Biochemist: The target is peptidyl-tRNA hydrolase from Endopterygota.

Target sequence: MSASTDQDPVELMLKKTGCIELHYKVQECIAETGDWRACQEKVKEFRACMQNILQKFLSNGLAFGKSTKLALVVRTDLKMSKGKTAAQCAHAAVMCYQSSVQGTKLQNAVLQRWCRLGQPKIVLRVDNFEQLNSLERQAQESNVVAAMVRDAGRTQLESGTATVLGLGPAPAEDLDKLVAHLKLL

Starting minibinder: GLSPAERQYERLVREFVEAFADLIEASEDDGDLEEIERLAEAVRQSLFDEFEAPVEAQDRRDQ

The two are predicted to dock like this:
């Protein structure tokens, strides 16, 4: 196909967008009138077509073009074992996934991009429950998915003890406003 | 050839389509989100500023 046609890349792009016929109408008008001002209505229609395509692309691409990650915030005052900590973090990640699927269209779209890009995760620490609870409220106020893991009481911890807070997946910029001051676990 | 008005229109369309193609290519590369946002804004501004600007012919092109 491409070798048999010597087609202008501009026209190929305009065909893909579906705006090619409006482009031709503008070309014809300017050729017939010689006057750009006489063709303004057709120019506006062509521009509106291209603007609509750009907006659709940005709605699908730019909202998801930013780096995304999931933050897992661990409470260190409980002195959980490595295995318990890992299990609680895994639980938080699953809860964030489920909440994102059930959330807004934007949250679902961010989730899909996060999955395509390898599900990047960062594990952070706070000193106590009060810090964890404060982060949960801040995330809710910022429309960032937040999932608090509470222990089922099968171990040494009391039933309902908050252990890990999952935040996201979210654009890194939004997440960093909440957690950039925290240290890695 | 093309009249001055026709050349200006073709130039504006080419510039827009090339900028949009650059945006598409940059969006397929995850590593540069700030550049993607700047390219998107530049494409958006090009649509408004360039297409609404008056087109003026150069009378003395042969001089």
């Amino acid at each position: 196909m491409s070798a048999s046609t010597d087609q202008d890349p501009v026209e190929l792009m305009l065909k893909k967008t579906g705006c090619i016929e409006l482009h031709y109408k503008v070309q014809e008008c300017i050729a017939e009138t010689g006057d750009w001002r006489a063709c303004q209505e057709k120019v506006k229609e062509f521009r509106a077509c291209m603007q609509n395509i750009l907006q659709k692309f940005l709605s699908n691409g730019l909202a998801f073009g930013k780096s995304t990650k999931l933050a897992l915030v661990v409470r260190t005052d409980l002195k959980m074992s490595k295995g318990k900590t890992a299990a609680q973090c895994a639980h938080a990640a699953v809860m964030c996934y489920q909440s994102s699927v059930q959330g807004t269209k934007l949250q679902n779209a961010v989730l899909q991009r996060w999955c395509r890009l390898g599900q990047p995760k960062i594990v952070l620490r706070v000193d106590n429950f009060e810090q964890l609870n404060s982060l949960e409220r801040q995330a809710q106020e910022s429309n960032v998915v937040a999932a608090m893991v509470r222990d089922a009481g099968r171990t040494q911890l009391e039933s309902g003890t908050a252990t890990v807070l999952g935040l996201g997946p979210a654009p890194a910029e939004d997440l960093d406003k909440l957690v950039a001051h925290l240290k890695l676990l | 050839g093309l009249s001055p008005a026709e050349r200006q229109y073709e130039r504006l369309v080419r510039e827009f389509v090339e900028a949009f193609a650059d945006l598409i290519e940059a969006s397929e590369d995850d590593g540069d989100l700030e550049e993607i946002e700047r390219l998107a804004e530049a494409v958006r501004q090009s649509l408004f500023d360039e297409f609404e600007a008056p087109v003026e012919a150069q009378d003395r092109r042969d001089q």

All structures and outcomes here are computed predictions, plausible but unverified by measurement.

How would you characterise the binding outcome of mutating binder Glu37 to Trp?

Structural biologist: Greatly impaired binding is predicted. Glu37, in helix 2, has no stable target contact, and the candidate cannot be placed reliably, so the cause is unclear. The starting design remains our reference.

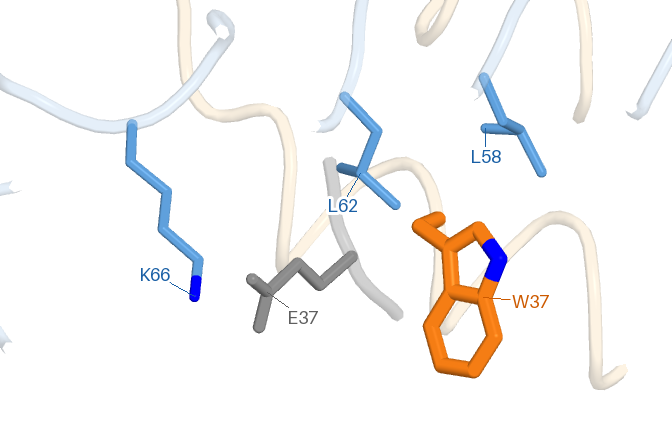
Glu37 to Trp, overlaid on the reference pose near target Leu58, Leu62 and Lys66, with the old side chain gray, the new orange and the target's residues blue. The close-ups each come from a single predicted structure, whose polar contacts are dashed; the discussion ignores those that don't recur across predictions.

Biochemist: Should I prioritize Asp32 to Pro with Leu33 to Asp?

Structural biologist: Yes, predicted binding rises, and this becomes the reference. In helix 2, Leu33 only grazes target Arg113, whereas Asp33 forms a salt bridge with target Lys66. Loop position 32 makes no lasting contact either way, and binder Leu12 loses target Trp36. Charge pairing or a stiffer loop could help, but neither mutation is tested alone.

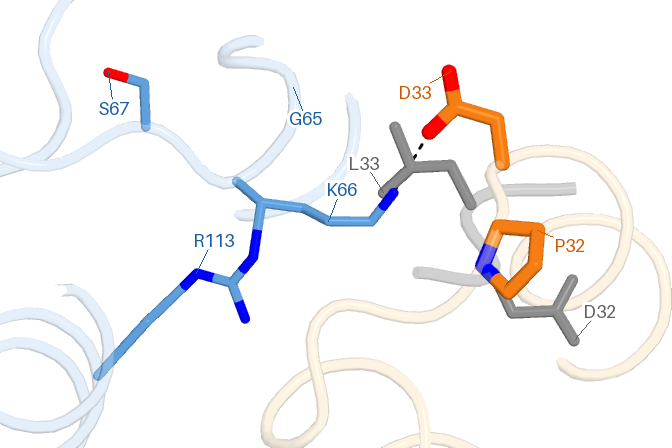
Asp32 to Pro and Leu33 to Asp, near target Lys66 and Arg113.

Biochemist: Can a candidate with Glu10 to His and Glu28 to Pro out-bind the reference?

Structural biologist: No, it is predicted to fall far short, with no dependable placement. In the reference, Glu10 hydrogen-bonds to target Gln27, and Glu28 brushes target Arg113 and Arg116. Losing that bond or distorting helix 1 with proline may be responsible.

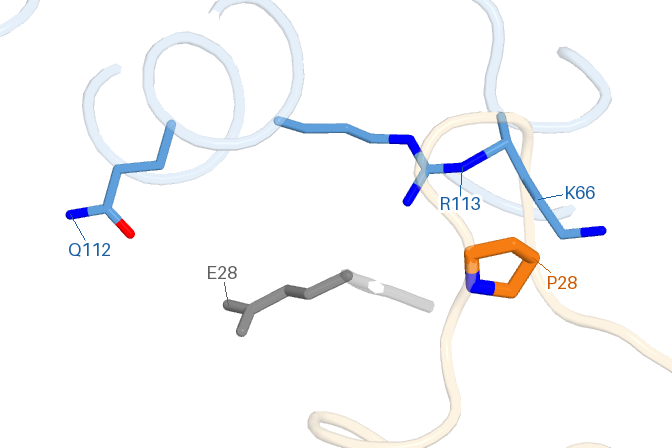
Glu28 to Pro, overlaid on the reference pose near target Lys66, Gln112 and Arg113.

Biochemist: What would you expect from Glu50 to Asp?

Structural biologist: Expect roughly unchanged binding, so Glu50 stays. From helix 2 it skims target Trp36 and Gln40, while the shorter Asp has no steady partner. Binder Tyr9 and Leu12 gain packing against target Trp36, without evident benefit.

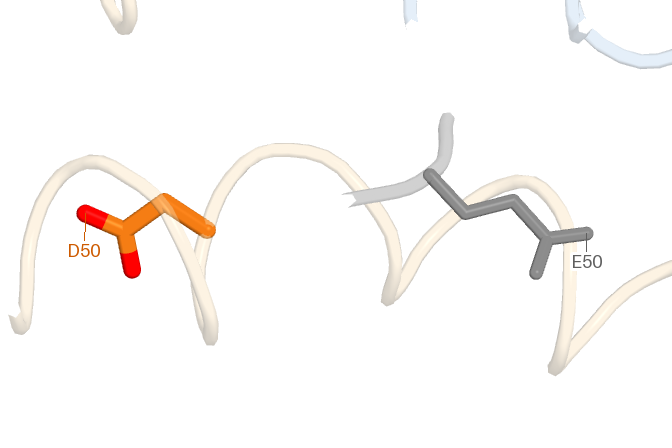
Glu50 to Asp, with the old binder overlaid on the new pose.

Biochemist: Characterise the outcome of Phe48 to Leu.

Structural biologist: Impaired binding, as modelled. Phe48, in helix 2, rests against target Val43, Phe46 and Met50, with a backbone hydrogen bond to target Arg47. Leu merely grazes target Arg47 and Gln51, suggesting it fills this hydrophobic patch less well. Binder Tyr9 and Leu12 again pick up target Trp36, but Phe48 stays.

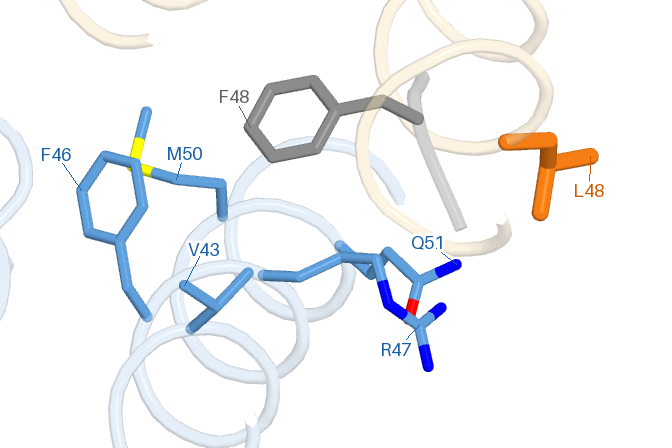
Phe48 to Leu, with target Val43, Phe46, Arg47, Met50 and Gln51.

Biochemist: Is Asp29 to Tyr with Ile36 to Glu worth prioritizing?

Structural biologist: No, predicted binding falls sharply, and no reliable complex emerges. Neither original residue holds onto the target, so contacts don't explain it.

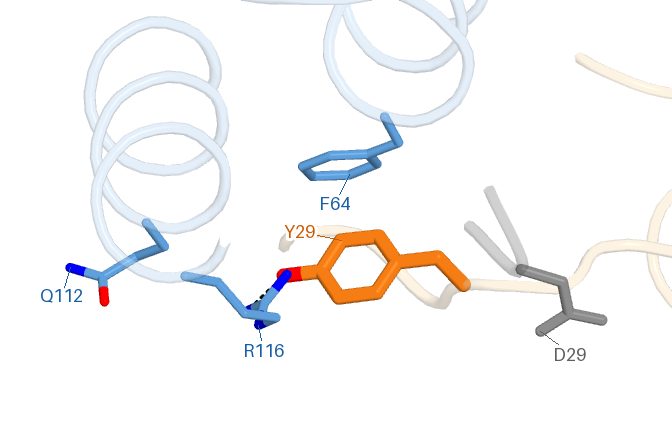
Asp29 to Tyr, near target Phe64, Gln112 and Arg116.

Biochemist: Can Phe20 to Met with Ser27 to Ile beat the reference?

Structural biologist: No, it falls short in the predictions. On helix 1, Phe20 covers target Ile53, Leu54 and Phe57, while Met keeps only Phe57. Ser27 meets target Phe57 and makes a backbone hydrogen bond with target Arg113; Ile just brushes Phe57, which binder Leu23 also loses. Thinner hydrophobic packing probably matters, though either mutation could be responsible.

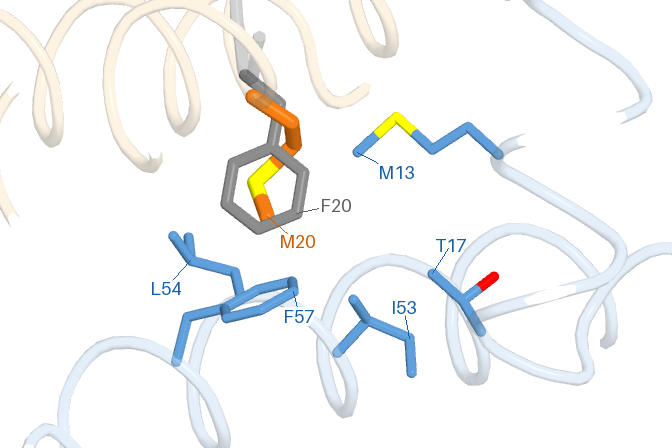
Phe20 to Met, beside target Ile53, Leu54 and Phe57.

Biochemist: What would you expect if Ala5 to Pro and Phe16 to Leu were applied?

Structural biologist: Expect stronger binding, probably; both join the reference. Near the start of helix 1, where proline is usually tolerated, position 5 moves from target Trp36 to Ile30 and Gly34. Phe16 contacts target Met50, while Leu16 also reaches target Phe46, perhaps fitting more snugly. Binder Tyr9 and Leu12 gain target Trp36, and binder Phe20 gains target Met50, though binder Val13 loses target Phe46. This candidate cannot separate the mutations' effects.

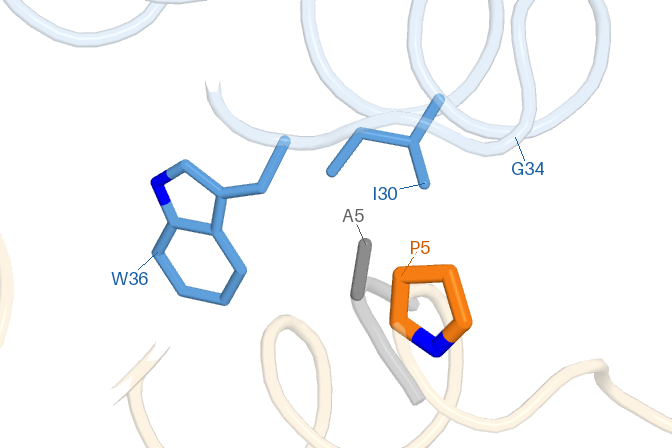
Ala5 to Pro, with target Ile30, Gly34 and Trp36.

Biochemist: How would you characterise Ala21 to Gln?

Structural biologist: Unchanged predicted binding, so Ala21 stays. Either side chain at this helix 1 position only skims target Met13. Binder Phe20 gains packing on that methionine, to no clear advantage.

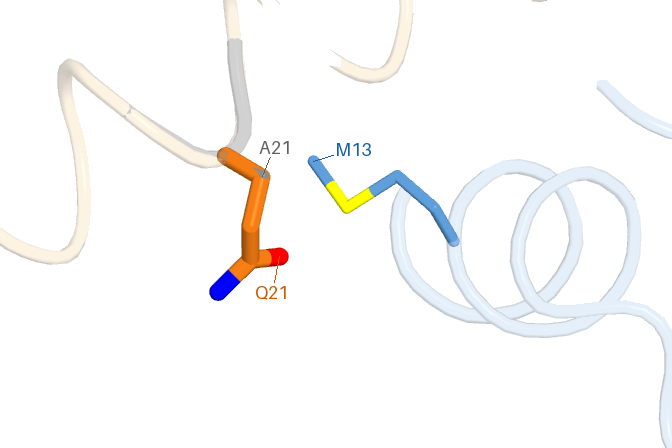
Ala21 to Gln near target Met13, with the old binder overlaid on the new pose.

Biochemist: Should I prioritize Val13 to Ser with Gly31 to Ala?

Structural biologist: There's no particular reason to; computed binding is about the same, and neither is kept. Val13, in helix 1, leans on target His23, whereas the smaller, polar Ser lightly touches target Val10 and His23. Loop position 31 has no stable contact in either design.

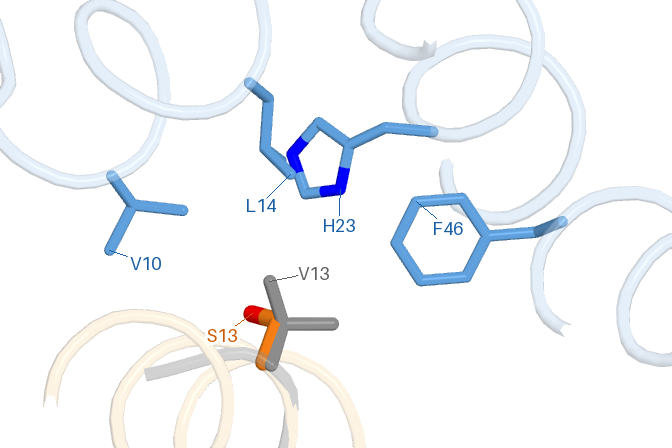
Val13 to Ser, with target Val10, Leu14, His23 and Phe46.

Biochemist: Can the Pro54 to Ala candidate out-bind the reference?

Structural biologist: Yes, it is predicted to, and it becomes the reference. Neither residue engages the target steadily, but removing proline may let helix 2 form more regularly. Binder Leu47 gains a backbone hydrogen bond with target Arg47, and binder Asp62 a salt bridge with target Arg37, although binder Phe51 loses target Phe46.

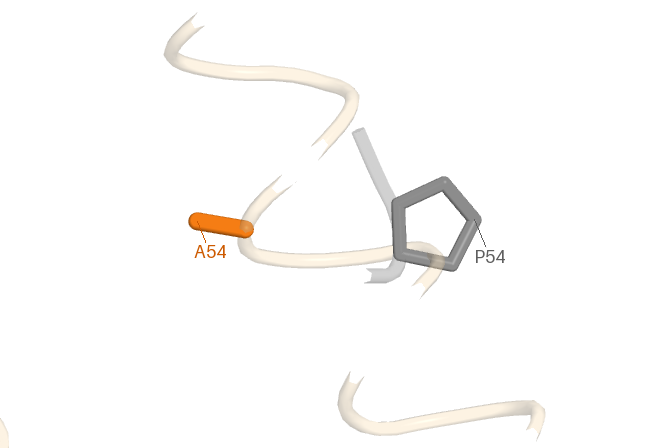
Pro54 to Ala, with the old binder overlaid on the new pose.

Biochemist: What should I expect from Phe51 to Met?

Structural biologist: Expect weaker binding, most likely, so Phe51 stays. Its ring reaches from helix 2 to target Trp36, Val43 and Arg47; Met retains only Arg47, suggesting this patch needs a broad side chain. Binder Leu47 loses its backbone hydrogen bond, and new packing by binder Val55 and Asp62, on target Gln40 and Arg37 respectively, apparently fails to compensate.

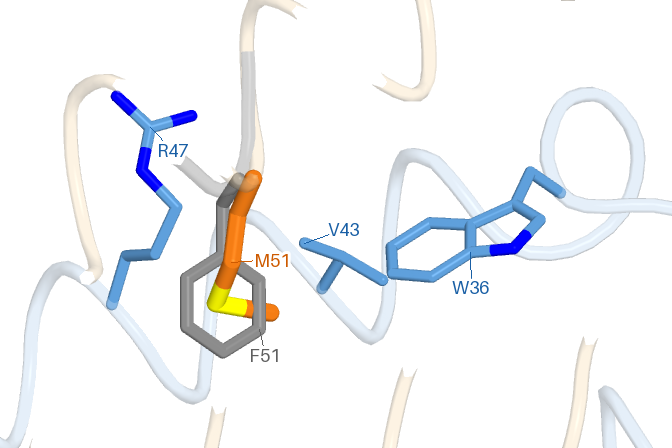
Phe51 to Met near target Trp36, Val43 and Arg47, with the old binder overlaid on the new pose.

Biochemist: Characterise the outcome of Ser27 to Ala.

Structural biologist: Essentially unchanged binding, as modelled. Both small side chains sit against target Phe57, so the hydroxyl seems dispensable. The reference keeps Ser27.

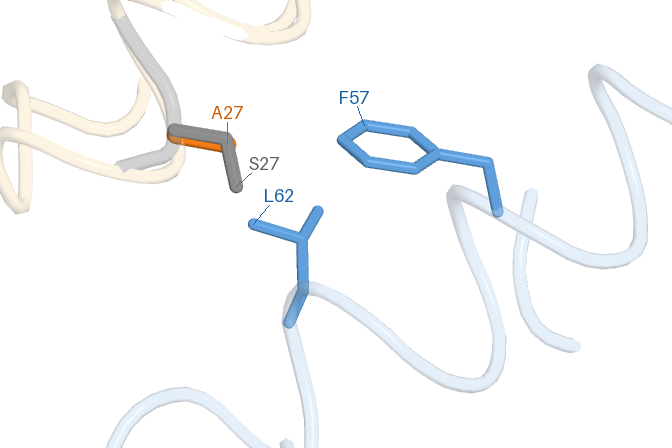
Ser27 to Ala near target Phe57 and Leu62, with the old binder overlaid on the new pose.

Biochemist: Do Pro4 to Arg and Glu52 to Asp together deserve priority?

Structural biologist: Not particularly; predicted binding holds level, and neither carries forward. Asp52, though shorter, preserves the salt bridge from helix 2 to target Arg47. Position 4 has no lasting contact either way, while binder Pro5 loses target Ile30.

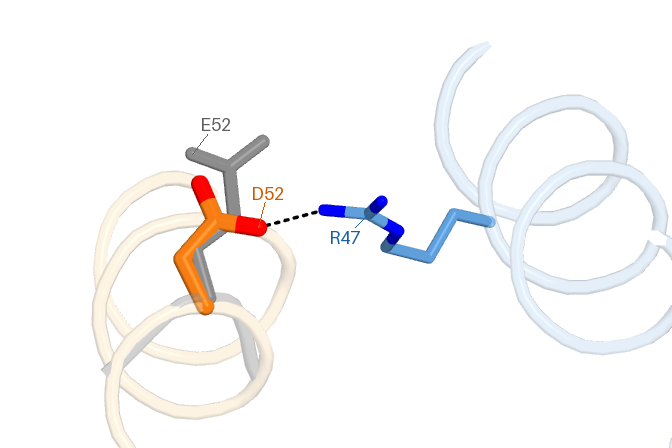
Glu52 to Asp near target Arg47, with the old binder overlaid on the new pose.

Biochemist: Can Ala57 to Asp outdo the reference?

Structural biologist: No, the prediction is a tie, so Ala57 stays. Neither residue at this helix 2 position finds a steady target partner. Binder Gln8 loses its packing against target Trp36 at no apparent cost.

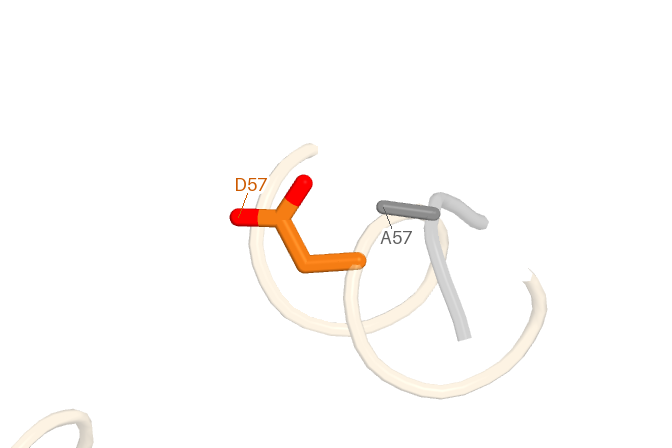
Ala57 to Asp, with no target residue close enough to draw.

Biochemist: What would you expect from Leu16 to Phe?

Structural biologist: Expect much weaker binding, so Leu16 stays. Phe keeps target Met50 but loses target Phe46; binder Phe20 shifts from target Met50 to Met13, and binder Phe48 loses target Arg47. This reversal isolates the value of Leu16, and suggests the bulkier ring disturbs neighbouring packing.

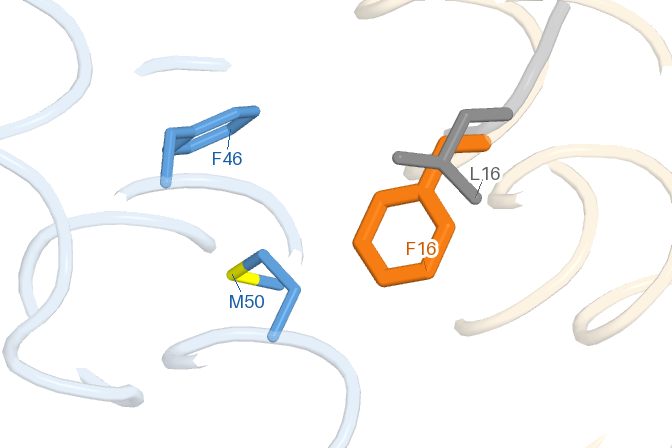
Leu16 to Phe, beside target Phe46 and Met50.

Biochemist: How would you characterise Tyr9 to Trp with Leu23 to Val?

Structural biologist: Impaired binding is predicted, and neither helix 1 mutation is kept. Trp9 retains the hydrogen bond to target His23 and most of the tyrosine's packing, trading target Gln27 for Val43 and Phe46. Position 23 still meets target Phe57. Binder Val13 gains target Phe46 and binder Asp33 pairs with target Lys66, but binder Phe51 loses target Trp36 and binder Asp62 its bridge to target Arg37. The larger ring may crowd Phe51, though Val23 could also contribute.

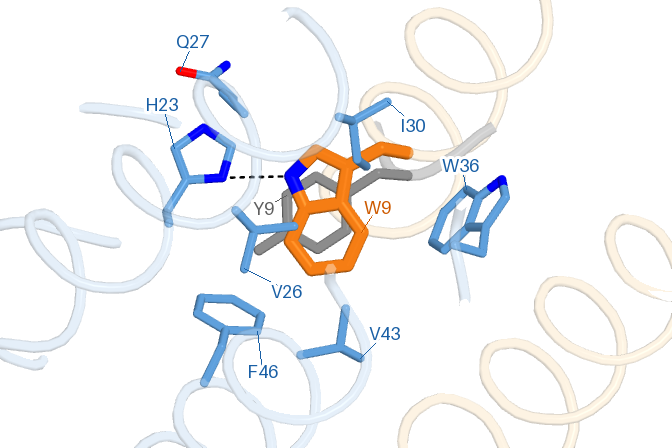
Tyr9 to Trp, among target His23, Gln27, Trp36, Val43 and Phe46.

Biochemist: Which design is best overall?

Structural biologist: The one combining Ala5 to Pro, Phe16 to Leu, Asp32 to Pro, Leu33 to Asp and Pro54 to Ala. It is predicted to bind far better than the start, with a confidently modelled interface.

Final sequence: GLSPPERQYERLVRELVEAFADLIEASEDDGPDEEIERLAEAVRQSLFDEFEAAVEAQDRRDQ

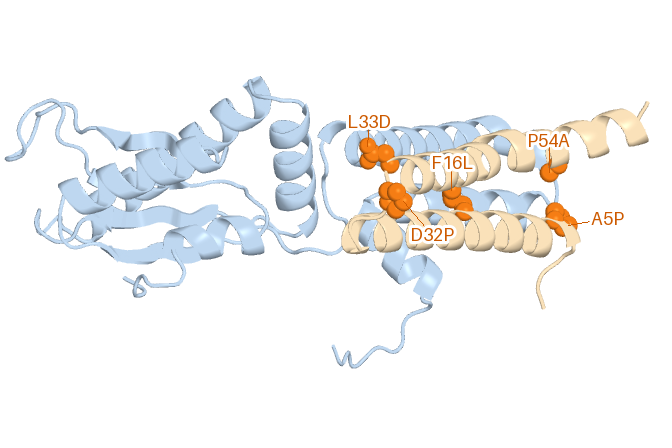
The final complex, with the target pale blue, the binder pale orange and side chains that differ from the start as orange spheres.

Biochemist: What does this target want from a binder?

Structural biologist: The predictions favor hydrophobic side chains sized to their sites: binder Leu16 against target Phe46 and Met50, but aromatic rings at binder positions 48 and 51, around target Arg47. Binder Phe20, Leu23 and Ile24 cover the target's Met50 to Phe57 stretch, and binder Tyr9 and Glu10 hydrogen-bond to target His23 and Gln27, though none of these is tested alone. Acidic binder residues 52 and 62 pair with target Arg47 and Arg37.

The predictions disfavor Phe at binder position 16, Leu at 48, Met at 51, Trp at 37 and Pro at 54. Those last two positions lack steady target contacts, so the helices supporting the interface probably deserve as much care as the interface itself.